Biochemist: The target is a response regulator from an Oceanospirillaceae bacterium, possibly just one domain of it: MKRSVLIIDDDQFTVEAAREMLAPYYKLFFAIEAKTGLNIALRHKPDLILLDLKMPKLGGFEFIEAYRKAADDEMPFIVMSAHTSDEMKHRADELGVLYFIEKPLNATFLPLAIEAIFEGLDLQKQQGISSKQ

The starting binder is an antibody Fv: VH: DVQLQESGPSLVKPSQTLSLTCSVTGDFIRLHLWSWIRKFPGNRLEYMGFVHVNDLTYYNPSLKSRISITRDTSKNQYYLDLNSVTTEDTATYYCANSNPEYWGQGTLVTVSA VL: DIVLTQSPATLSVTPGNSVSLSCRASQSVDIFLHWYQQKSHESPRLLIKYATTLQSGIPSRFSGSGSGTDFTLSINSVETEDFGMYFCQQSNSLPPTFGGGTKLEIK

Predicted starting complex, target first:
């Protein structure tokens, strides 16, 4: 059974790039709006959410907070951004984000990052450790 | 704002293990991938490898049997171990972030009897 | 491994003139080609990433162009502080690789 990844980014070029890079390995869900992404996440419960930080109306960090208020699970998040700041890195750490990807997406390193995250999550399940650490 | 600083010995004898530490400030090492790069005499640069989240590693095939890259997220440090060094491993060693925007200052390591 | 071939190996220029440095990849690296300057006893300094994106704090006389296999770093009106080594580096494929460098020196 393929693992599932939800990709949320308002930039259609990023979404198409991610589709090309990840479709060989994962079942994919996509959203170009945060609200649509939230509905897909709550309905389908993907194994991982890859989430753009700068989106109209509801930014990526606010999305994580909204998801956690609406669901009682340990949803893993990877965040992506074209620009980073110390504030964004501290916020990601506080929210327990698992990895921070700088855009543009790279066909070699994006699948590698997701593989590394899933390997870590599988190890935590075997040991009974929460992914929120 | 990200700063990287290499530390370790400047002289290592042949057949020993070269061990270096990179201390990182201004970023959380658990959130990114972190690299070691070396520059030989004559200005040739070689990407040695990286450590990724959950300790996933990549090593340049030219070094695979001799190299180990590890990290300690609680100290915000990551490490290079290069085993069985020879004089051909004399180089300036740099730590660097994943899409290298930030490099350490570099540390010259001489391998000599 | 992707081989990056930089040319010329040495470029002598009178300050005030413009130059172009070439980097050719043995196979496509898309836009994942980066340019560094390295002066004696210093670490590499990132000038351009993703082929064309000028980094913060780098003078606008530097620019990058190209995609795929052929890349150019241009320096418009070279200043004395620009002399040193220039390297290209690809991050499209593992292992990441570097070019052999171009030495920019005063004529």
């Amino acid at each position: 059974m393929k693992r599932s990844v939800l990709i949320i980014d308002d930039d259609q070029f990023t979404v198409e790039a991610a589709r090309e890079m990840l479709a060989p390995y994962y079942k994919l869900f996509f959203a170009i709006e945060a609200k649509t992404g939230l509905n897909i996440a709550l309905r389908h419960k993907p194994d991982l959410i890859l989430l753009d930080l700068k989106m109209p109306k509801l930014g990526g960090f606010e999305f994580i907070e909204a998801y956690r208020k609406a669901a009682d699970d340990e949803m893993p998040f990877i965040v992506m951004s074209a620009h980073t700041s110390d504030e964004m890195k501290h916020r990601a750490d506080e929210l327990g984000v698992l990895y921070f990807i700088e855009k543009p997406l790279n066909a070699t390193f994006l699948p590698l990052a997701i593989e590394a995250i899933f390997e870590g999550l599988d190890l935590q399940k075997q040991q009974g450790i929460s992914s929120k650490q | 704002d990200v700063q990287l600083q290499e530390s370790g010995p400047s002289l290592v004898k042949p057949s020993q293990t070269l061990s270096l530490t990179c201390s990182v400030t201004g970023d959380f090492i658990r959130l990114h991938l972190w690299s070691w790069i070396r520059k030989f005499p004559g200005n040739r640069l070689e990407y040695m490898g990286f450590v990724h989240v959950n300790d996933l590693t990549y090593y340049n095939p030219s070094l695979k049997s001799r190299i180990s890259i590890t990290r300690d997220t609680s100290k915000n440090q990551y490490y290079l171990d290069l085993n069985s060094v020879t004089t051909e491993d004399t180089a300036t060693y740099y730590c660097a972030n994943s899409n290298p925007e930030y490099w350490g200052q570099g540390t010259l390591v001489t391998v000599s009897a | 491994d992707i081989v990056l071939t930089q040319s010329p190996a040495t470029l002598s220029v009178t300050p005030g003139n413009s130059v172009s440095l070439s980097c050719r990849a043995s196979q496509s690296v898309d836009i994942f080609l980066h340019w560094y300057q390295q002066k004696s006893h210093e670490s590499p300094r990132l000038l351009i990433k993703y082929a064309t994106t000028l980094q913060s704090g780098i003078p606008s006389r530097f620019s990058g162009s190209g995609s795929g296999t052929d890349f150019t770093l241009s320096i418009n009106s070279v200043e004395t502080e620009d002399f040193g080594m220039y390297f290209c580096q690809q991050s499209n494929s593992l292992p990441p690789t570097f070019g052999g460098g171009t030495k920019l020196e005063i004529k």

With residues numbered sequentially along each chain, where does the antibody sit?

Structural biologist: It covers a target strand carrying Tyr99 and Phe100, the loop through Pro104 and Asn106, and two flanking helices. One helix presents Lys89 and Asp93, and the other runs from Thr108 to Gly120. All the structures and outcomes we discuss are predictions, with no experimental measurement behind them.

Biochemist: We compare each mutant with the template, the best design so far. What does heavy-chain Tyr58 to Arg do in CDR-H2?

Structural biologist: The modelled interaction gets stronger, and this mutant becomes the template. The tyrosine has no consistent contact with the target, whereas the arginine lies against target Leu112. Its long, flexible stem probably reaches a surface that the rigid ring misses.

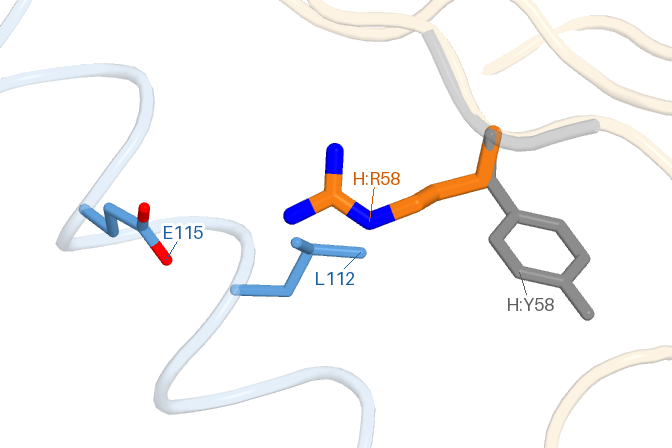
Heavy-chain Tyr58 to Arg near target Leu112 and Glu115, with the old side chain gray, the new one orange and target residues blue. In every panel, a dashed line is a polar contact in that particular model; the text goes by what most predictions agree on, which may be fewer bonds.

Biochemist: And heavy-chain Asn54 to Asp with Leu56 to Met, in the same loop?

Structural biologist: That pair is computed to be unfavorable, so the template stays. Methionine keeps leucine's contacts with target Leu112 and Ala116 and adds Glu115. Aspartate still touches target Gly120 but loses asparagine's hydrogen bond to the Ala116 backbone. It cannot donate to a carbonyl as an amide can, which may be the cost.

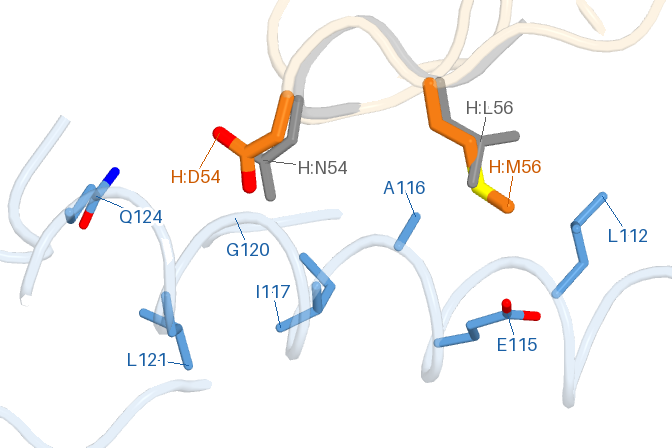
Heavy-chain Asn54 to Asp and Leu56 to Met near target Leu112, Glu115, Ala116 and Gly120.

Biochemist: What about heavy-chain Leu31 to Ile in CDR-H1, with Phe50 to Ile in CDR-H2?

Structural biologist: The modelled interaction gets much weaker, and the antibody cannot be placed reliably. In the template, Leu31 makes a backbone-to-backbone hydrogen bond with target Phe100, while Phe50 rests on target Phe109 and Leu112. Isoleucine's branch near the backbone might disturb the former, and its smaller size the latter.

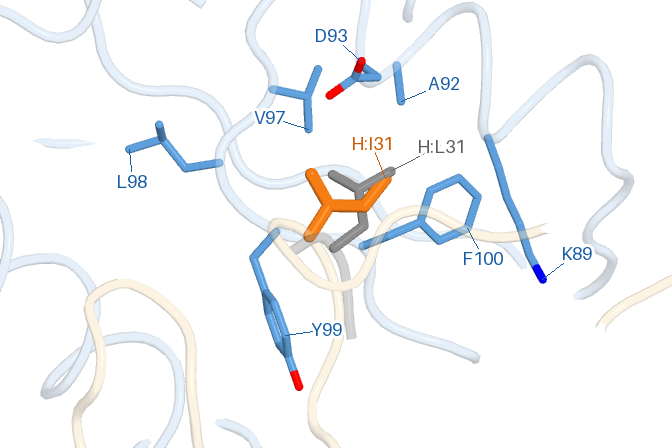
Heavy-chain Leu31 to Ile near target Asp93, Tyr99 and Phe100.

Biochemist: Suppose heavy-chain Asn54 to Val comes with light-chain Leu94 to Tyr, in CDR-L3.

Structural biologist: The combination is computed to be strongly unfavorable, again with no dependable binding geometry. Valine cannot make asparagine's side-chain hydrogen bond, and tyrosine may fit poorly where leucine meets target Thr108 and Phe109. Either could be responsible.

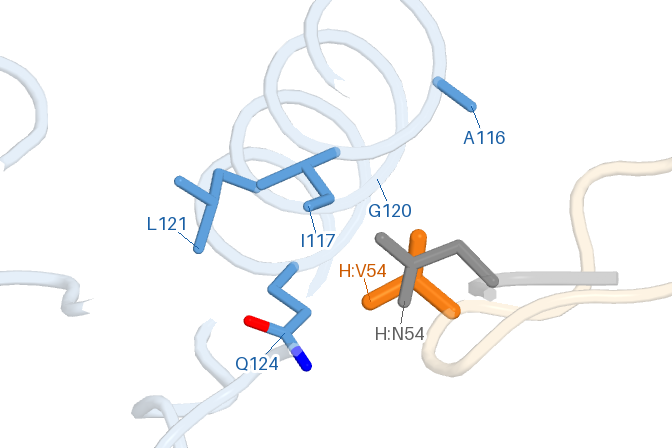
Heavy-chain Asn54 to Val near target Ala116, Ile117 and Gly120.

Biochemist: How do heavy-chain His32 to Ser in CDR-H1 and His52 to Phe in CDR-H2 fare?

Structural biologist: Together they make the modelled interaction stronger, and both enter the template. Position 32 trades packing against target Phe100 for a hydrogen bond to target Lys89. Phe52 meets the same target residues as histidine, Tyr99, Leu112 and Ala113, and a nonpolar ring plausibly suits that largely hydrophobic patch better. Neighboring contacts also shift, so neither mutation gets sole credit.

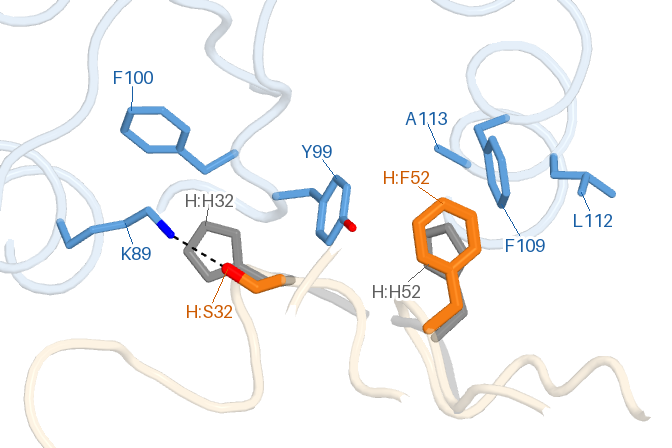
Heavy-chain His32 to Ser and His52 to Phe near target Lys89, Tyr99, Phe100, Leu112 and Ala113.

Biochemist: What happens with heavy-chain Asp27 to Asn in CDR-H1, plus light-chain Ser91 to Asp in CDR-L3?

Structural biologist: The modelled interaction weakens, and we keep the template. Light-chain Asp91 retains the backbone hydrogen bond to target Asn106 and adds contact with Phe109. Neutral heavy-chain Asn27 loses the salt bridge to target Lys89, only grazing Asp86 and His90. Heavy-chain Phe28 also leaves target Lys89, His90 and Asp93. Although its neighbors gain contacts, this suggests the salt bridge helps position the loop.

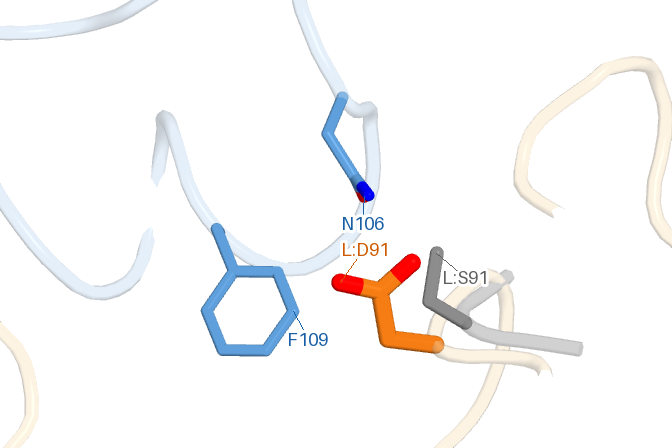
Light-chain Ser91 to Asp near target Asn106 and Phe109.

Biochemist: And heavy-chain Phe50 to Asn with Arg58 to Leu?

Structural biologist: This mutant is computed to be unfavorable. Leu58 packs against target Phe109 and Leu112, where arginine now only brushes Leu112. However, small, polar Asn50 scarcely reaches target Phe109, and heavy-chain Phe52 loses target Leu112. The leucine may not make up for the missing aromatic ring.

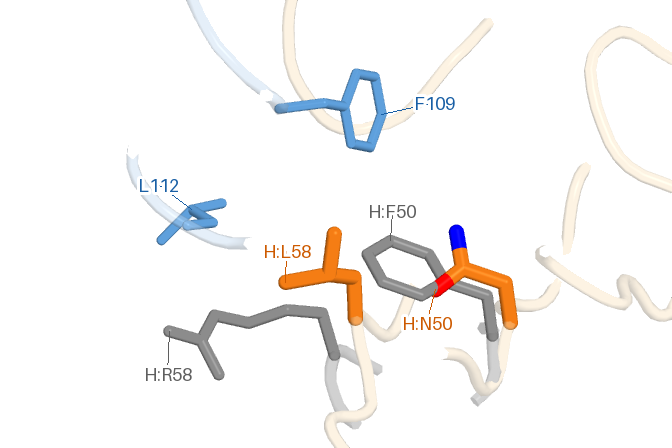
Heavy-chain Phe50 to Asn and Arg58 to Leu near target Phe109 and Leu112.

Biochemist: What comes of heavy-chain Ser32 to Trp with Asn54 to Trp?

Structural biologist: The modelled interaction gets weaker. Trp32 lies against target Thr84 and Phe100, and Trp54 against target Ile117 and Gly120. But the hydrogen bonds to target Lys89 and the Ala116 backbone both disappear, and heavy-chain Leu31 loses target Asp93 and Tyr99. Added bulk seems a poor exchange for well-placed polar groups.

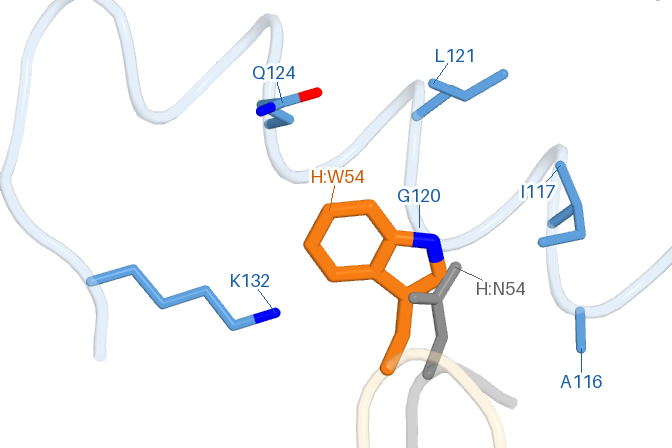
Heavy-chain Asn54 to Trp near target Ala116, Ile117 and Gly120.

Biochemist: In the light chain, what about Phe32 to His in CDR-L1 with Asn92 to Thr in CDR-L3?

Structural biologist: The pair is computed to be unfavorable, though the contacts do not explain why. Position 32 still packs against target Asn106, and position 92 keeps its backbone hydrogen bond to target Thr108.

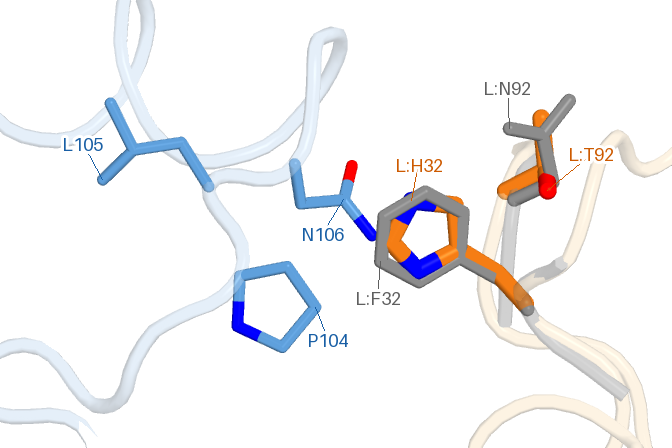
Light-chain Phe32 to His and Asn92 to Thr near target Pro104, Leu105 and Asn106.

Biochemist: How about heavy-chain Arg30 to Lys in CDR-H1, with Glu101 to Arg in CDR-H3?

Structural biologist: The modelled interaction becomes far weaker. That is surprising, because Arg101 replaces a like-charge encounter with target Glu102 by a salt bridge. Lys30 keeps the salt bridge to target Asp93 but loses arginine's hydrogen bond to the Val97 backbone. Arginine's broad guanidinium group may be needed to hold both, although harm from Arg101 cannot be excluded.

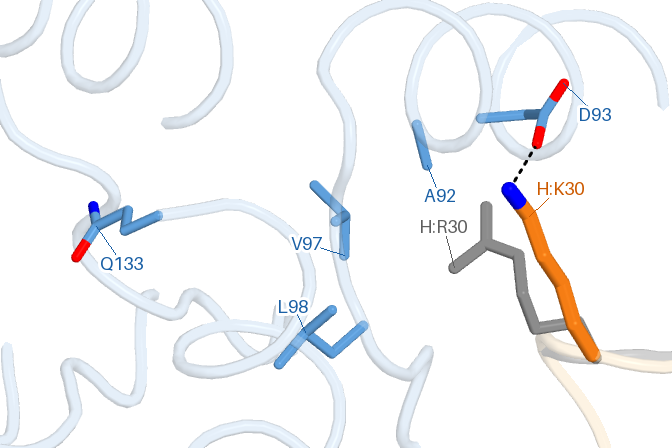
Heavy-chain Arg30 to Lys near target Asp93 and Val97.

Biochemist: And heavy-chain Ser32 to Tyr with light-chain Leu94 to Phe?

Structural biologist: They are computed to be highly unfavorable, leaving no trustworthy arrangement to inspect. Rings replace both the serine that bonds to target Lys89 and the leucine against target Thr108 and Phe109. Crowding is plausible, but I cannot say at which position.

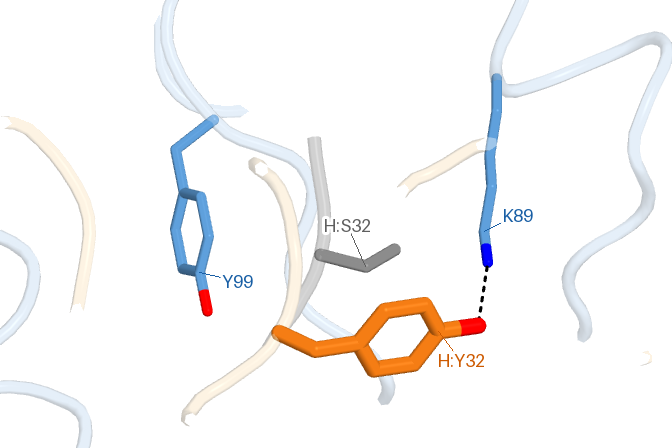
Heavy-chain Ser32 to Tyr near target Lys89 and Tyr99.

Biochemist: What does light-chain Tyr50 to His do on its own, in CDR-L2?

Structural biologist: The modelled interaction is essentially unchanged, so the template keeps tyrosine. Both rings rest on target Pro104, suggesting that either flat face will serve.

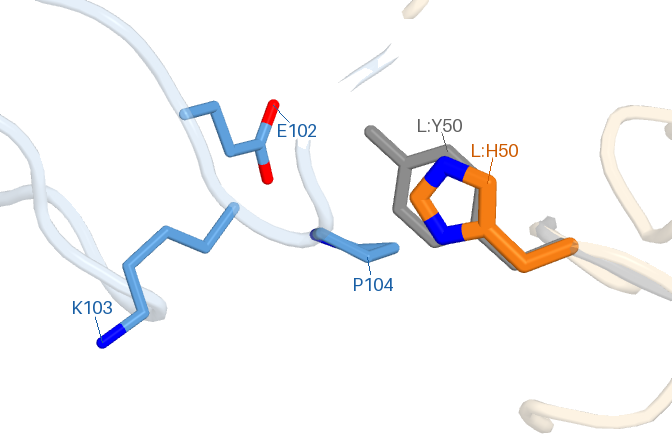
Light-chain Tyr50 to His near target Glu102, Lys103 and Pro104.

Biochemist: And light-chain Tyr50 to Lys?

Structural biologist: That mutation is computed to be unfavorable. Lysine still touches target Pro104 and even adds a hydrogen bond to the Lys103 backbone. Taken with the histidine result, this suggests that a ring suits the proline better than a flexible, charged chain does.

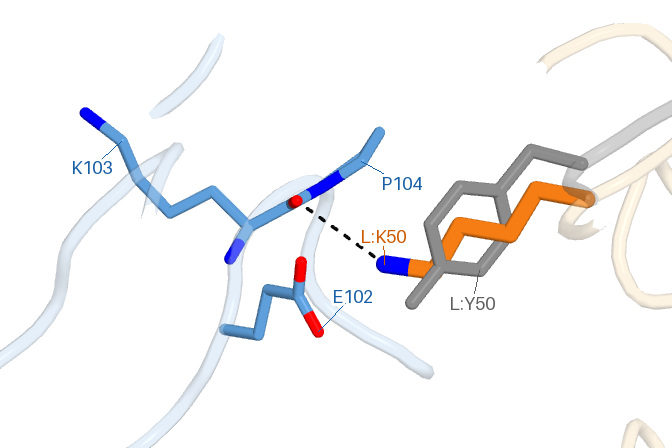
Light-chain Tyr50 to Lys near target Glu102, Lys103 and Pro104.

Biochemist: What follows from light-chain Ser93 to Tyr with Leu94 to Met, both in CDR-L3?

Structural biologist: The modelled interaction weakens sharply. Tyr93, like serine, only skims target Thr108, while Met94 has no lasting contact to replace leucine's with target Thr108 and Phe109. Leucine's branched shape may matter, beyond its being hydrophobic.

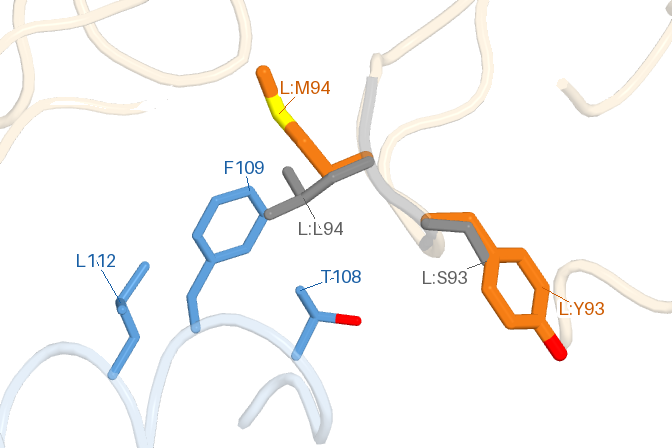
Light-chain Ser93 to Tyr and Leu94 to Met near target Thr108, Phe109 and Leu112.

Biochemist: What if light-chain Ser93 to Tyr is paired with heavy-chain Leu31 to Tyr?

Structural biologist: This is computed to be very unfavorable too. Light-chain Tyr93 again hardly touches the target. Heavy-chain Tyr31 spreads across target Lys89, Leu98, Tyr99 and Phe100 and bonds to the Val97 backbone, but the backbone pairing with Phe100 is gone. So is the hydrogen bond from heavy-chain Leu33's backbone to target Tyr99. The ring may displace the loop, though light-chain Tyr93, shared with the previous mutant, could also be costly.

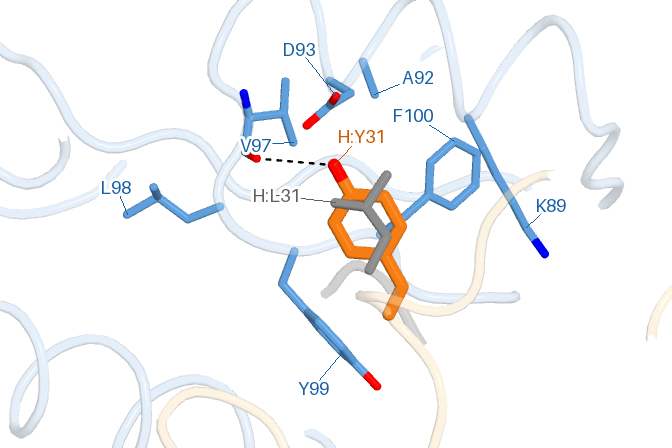
Heavy-chain Leu31 to Tyr near target Lys89, Val97, Leu98, Tyr99 and Phe100.

Biochemist: How does heavy-chain Phe52 to Ile with Leu56 to Lys turn out?

Structural biologist: The modelled interaction gets stronger, and both mutations join the template. Ile52 keeps target Tyr99, Leu112 and Ala113, so that patch apparently needs no ring. Leu56 touches only target Ala116 in the outgoing template, whereas lysine lays its stem along Leu112 and Ala116 and forms salt bridges with Glu115 and Glu119. That match is a likely contributor, although the mutations are not separated.

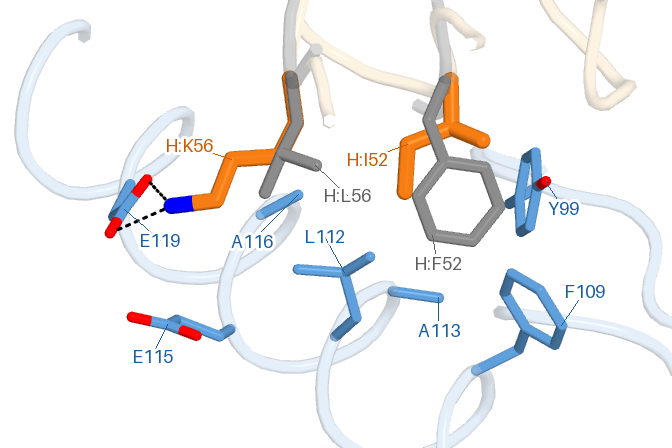
Heavy-chain Phe52 to Ile and Leu56 to Lys near target Tyr99, Leu112, Ala113, Glu115, Ala116 and Glu119.

Biochemist: And light-chain Phe32 to Leu with Leu94 to Arg?

Structural biologist: The modelled interaction gets much weaker, and the template stands. Leu32 fails to hold phenylalanine's contact with target Asn106. Arg94 keeps target Thr108 but loses Phe109, whose nonpolar ring probably suits leucine better.

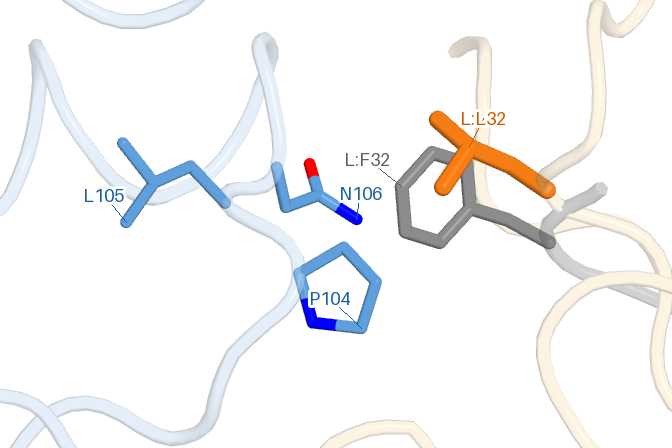
Light-chain Phe32 to Leu near target Pro104, Leu105 and Asn106.

Biochemist: Which design comes out best overall?

Structural biologist: The one carrying heavy-chain His32 to Ser, His52 to Ile, Leu56 to Lys and Tyr58 to Arg, with the light chain unchanged. Its modelled interaction is far stronger than the starting design's, and the interface is confidently predicted.

Its sequence is: VH: DVQLQESGPSLVKPSQTLSLTCSVTGDFIRLSLWSWIRKFPGNRLEYMGFVIVNDKTRYNPSLKSRISITRDTSKNQYYLDLNSVTTEDTATYYCANSNPEYWGQGTLVTVSA VL: DIVLTQSPATLSVTPGNSVSLSCRASQSVDIFLHWYQQKSHESPRLLIKYATTLQSGIPSRFSGSGSGTDFTLSINSVETEDFGMYFCQQSNSLPPTFGGGTKLEIK

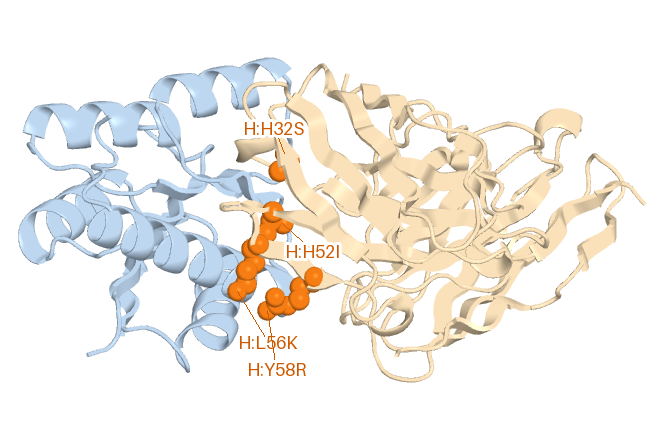
The whole final complex, with the target pale blue, the binder pale orange and side chains that differ from the start as orange spheres.

Biochemist: So what does this target want from a binder?

Structural biologist: The predictions favor nonpolar cover for target Tyr99, Phe109, Leu112 and Ala113, supplied by heavy-chain Phe50, Ile52 and Val53 and light-chain Leu94. Along the helix, they favor long, positive side chains at heavy-chain 56 and 58, with Lys56 reaching target Glu115 and Glu119, and an amide at heavy-chain 54 for the Ala116 backbone.

In heavy-chain CDR-H1, they favor Asp27 and a small, polar Ser32 facing target Lys89, Phe28 against that same helix, Arg30 linking target Asp93 and Val97, and Leu31 pairing with the Phe100 backbone. On the light chain, they favor a ring at 50 against target Pro104, Phe32 against Asn106, and backbone hydrogen bonds from 91 and 92 to Asn106 and Thr108.

They argue against large aromatics at heavy-chain 31, 32 and 54, shrinking heavy-chain Phe50, replacing light-chain Leu94, and trading backbone hydrogen bonds for extra contact. Since most mutations come in pairs, these preferences for individual positions remain inferences.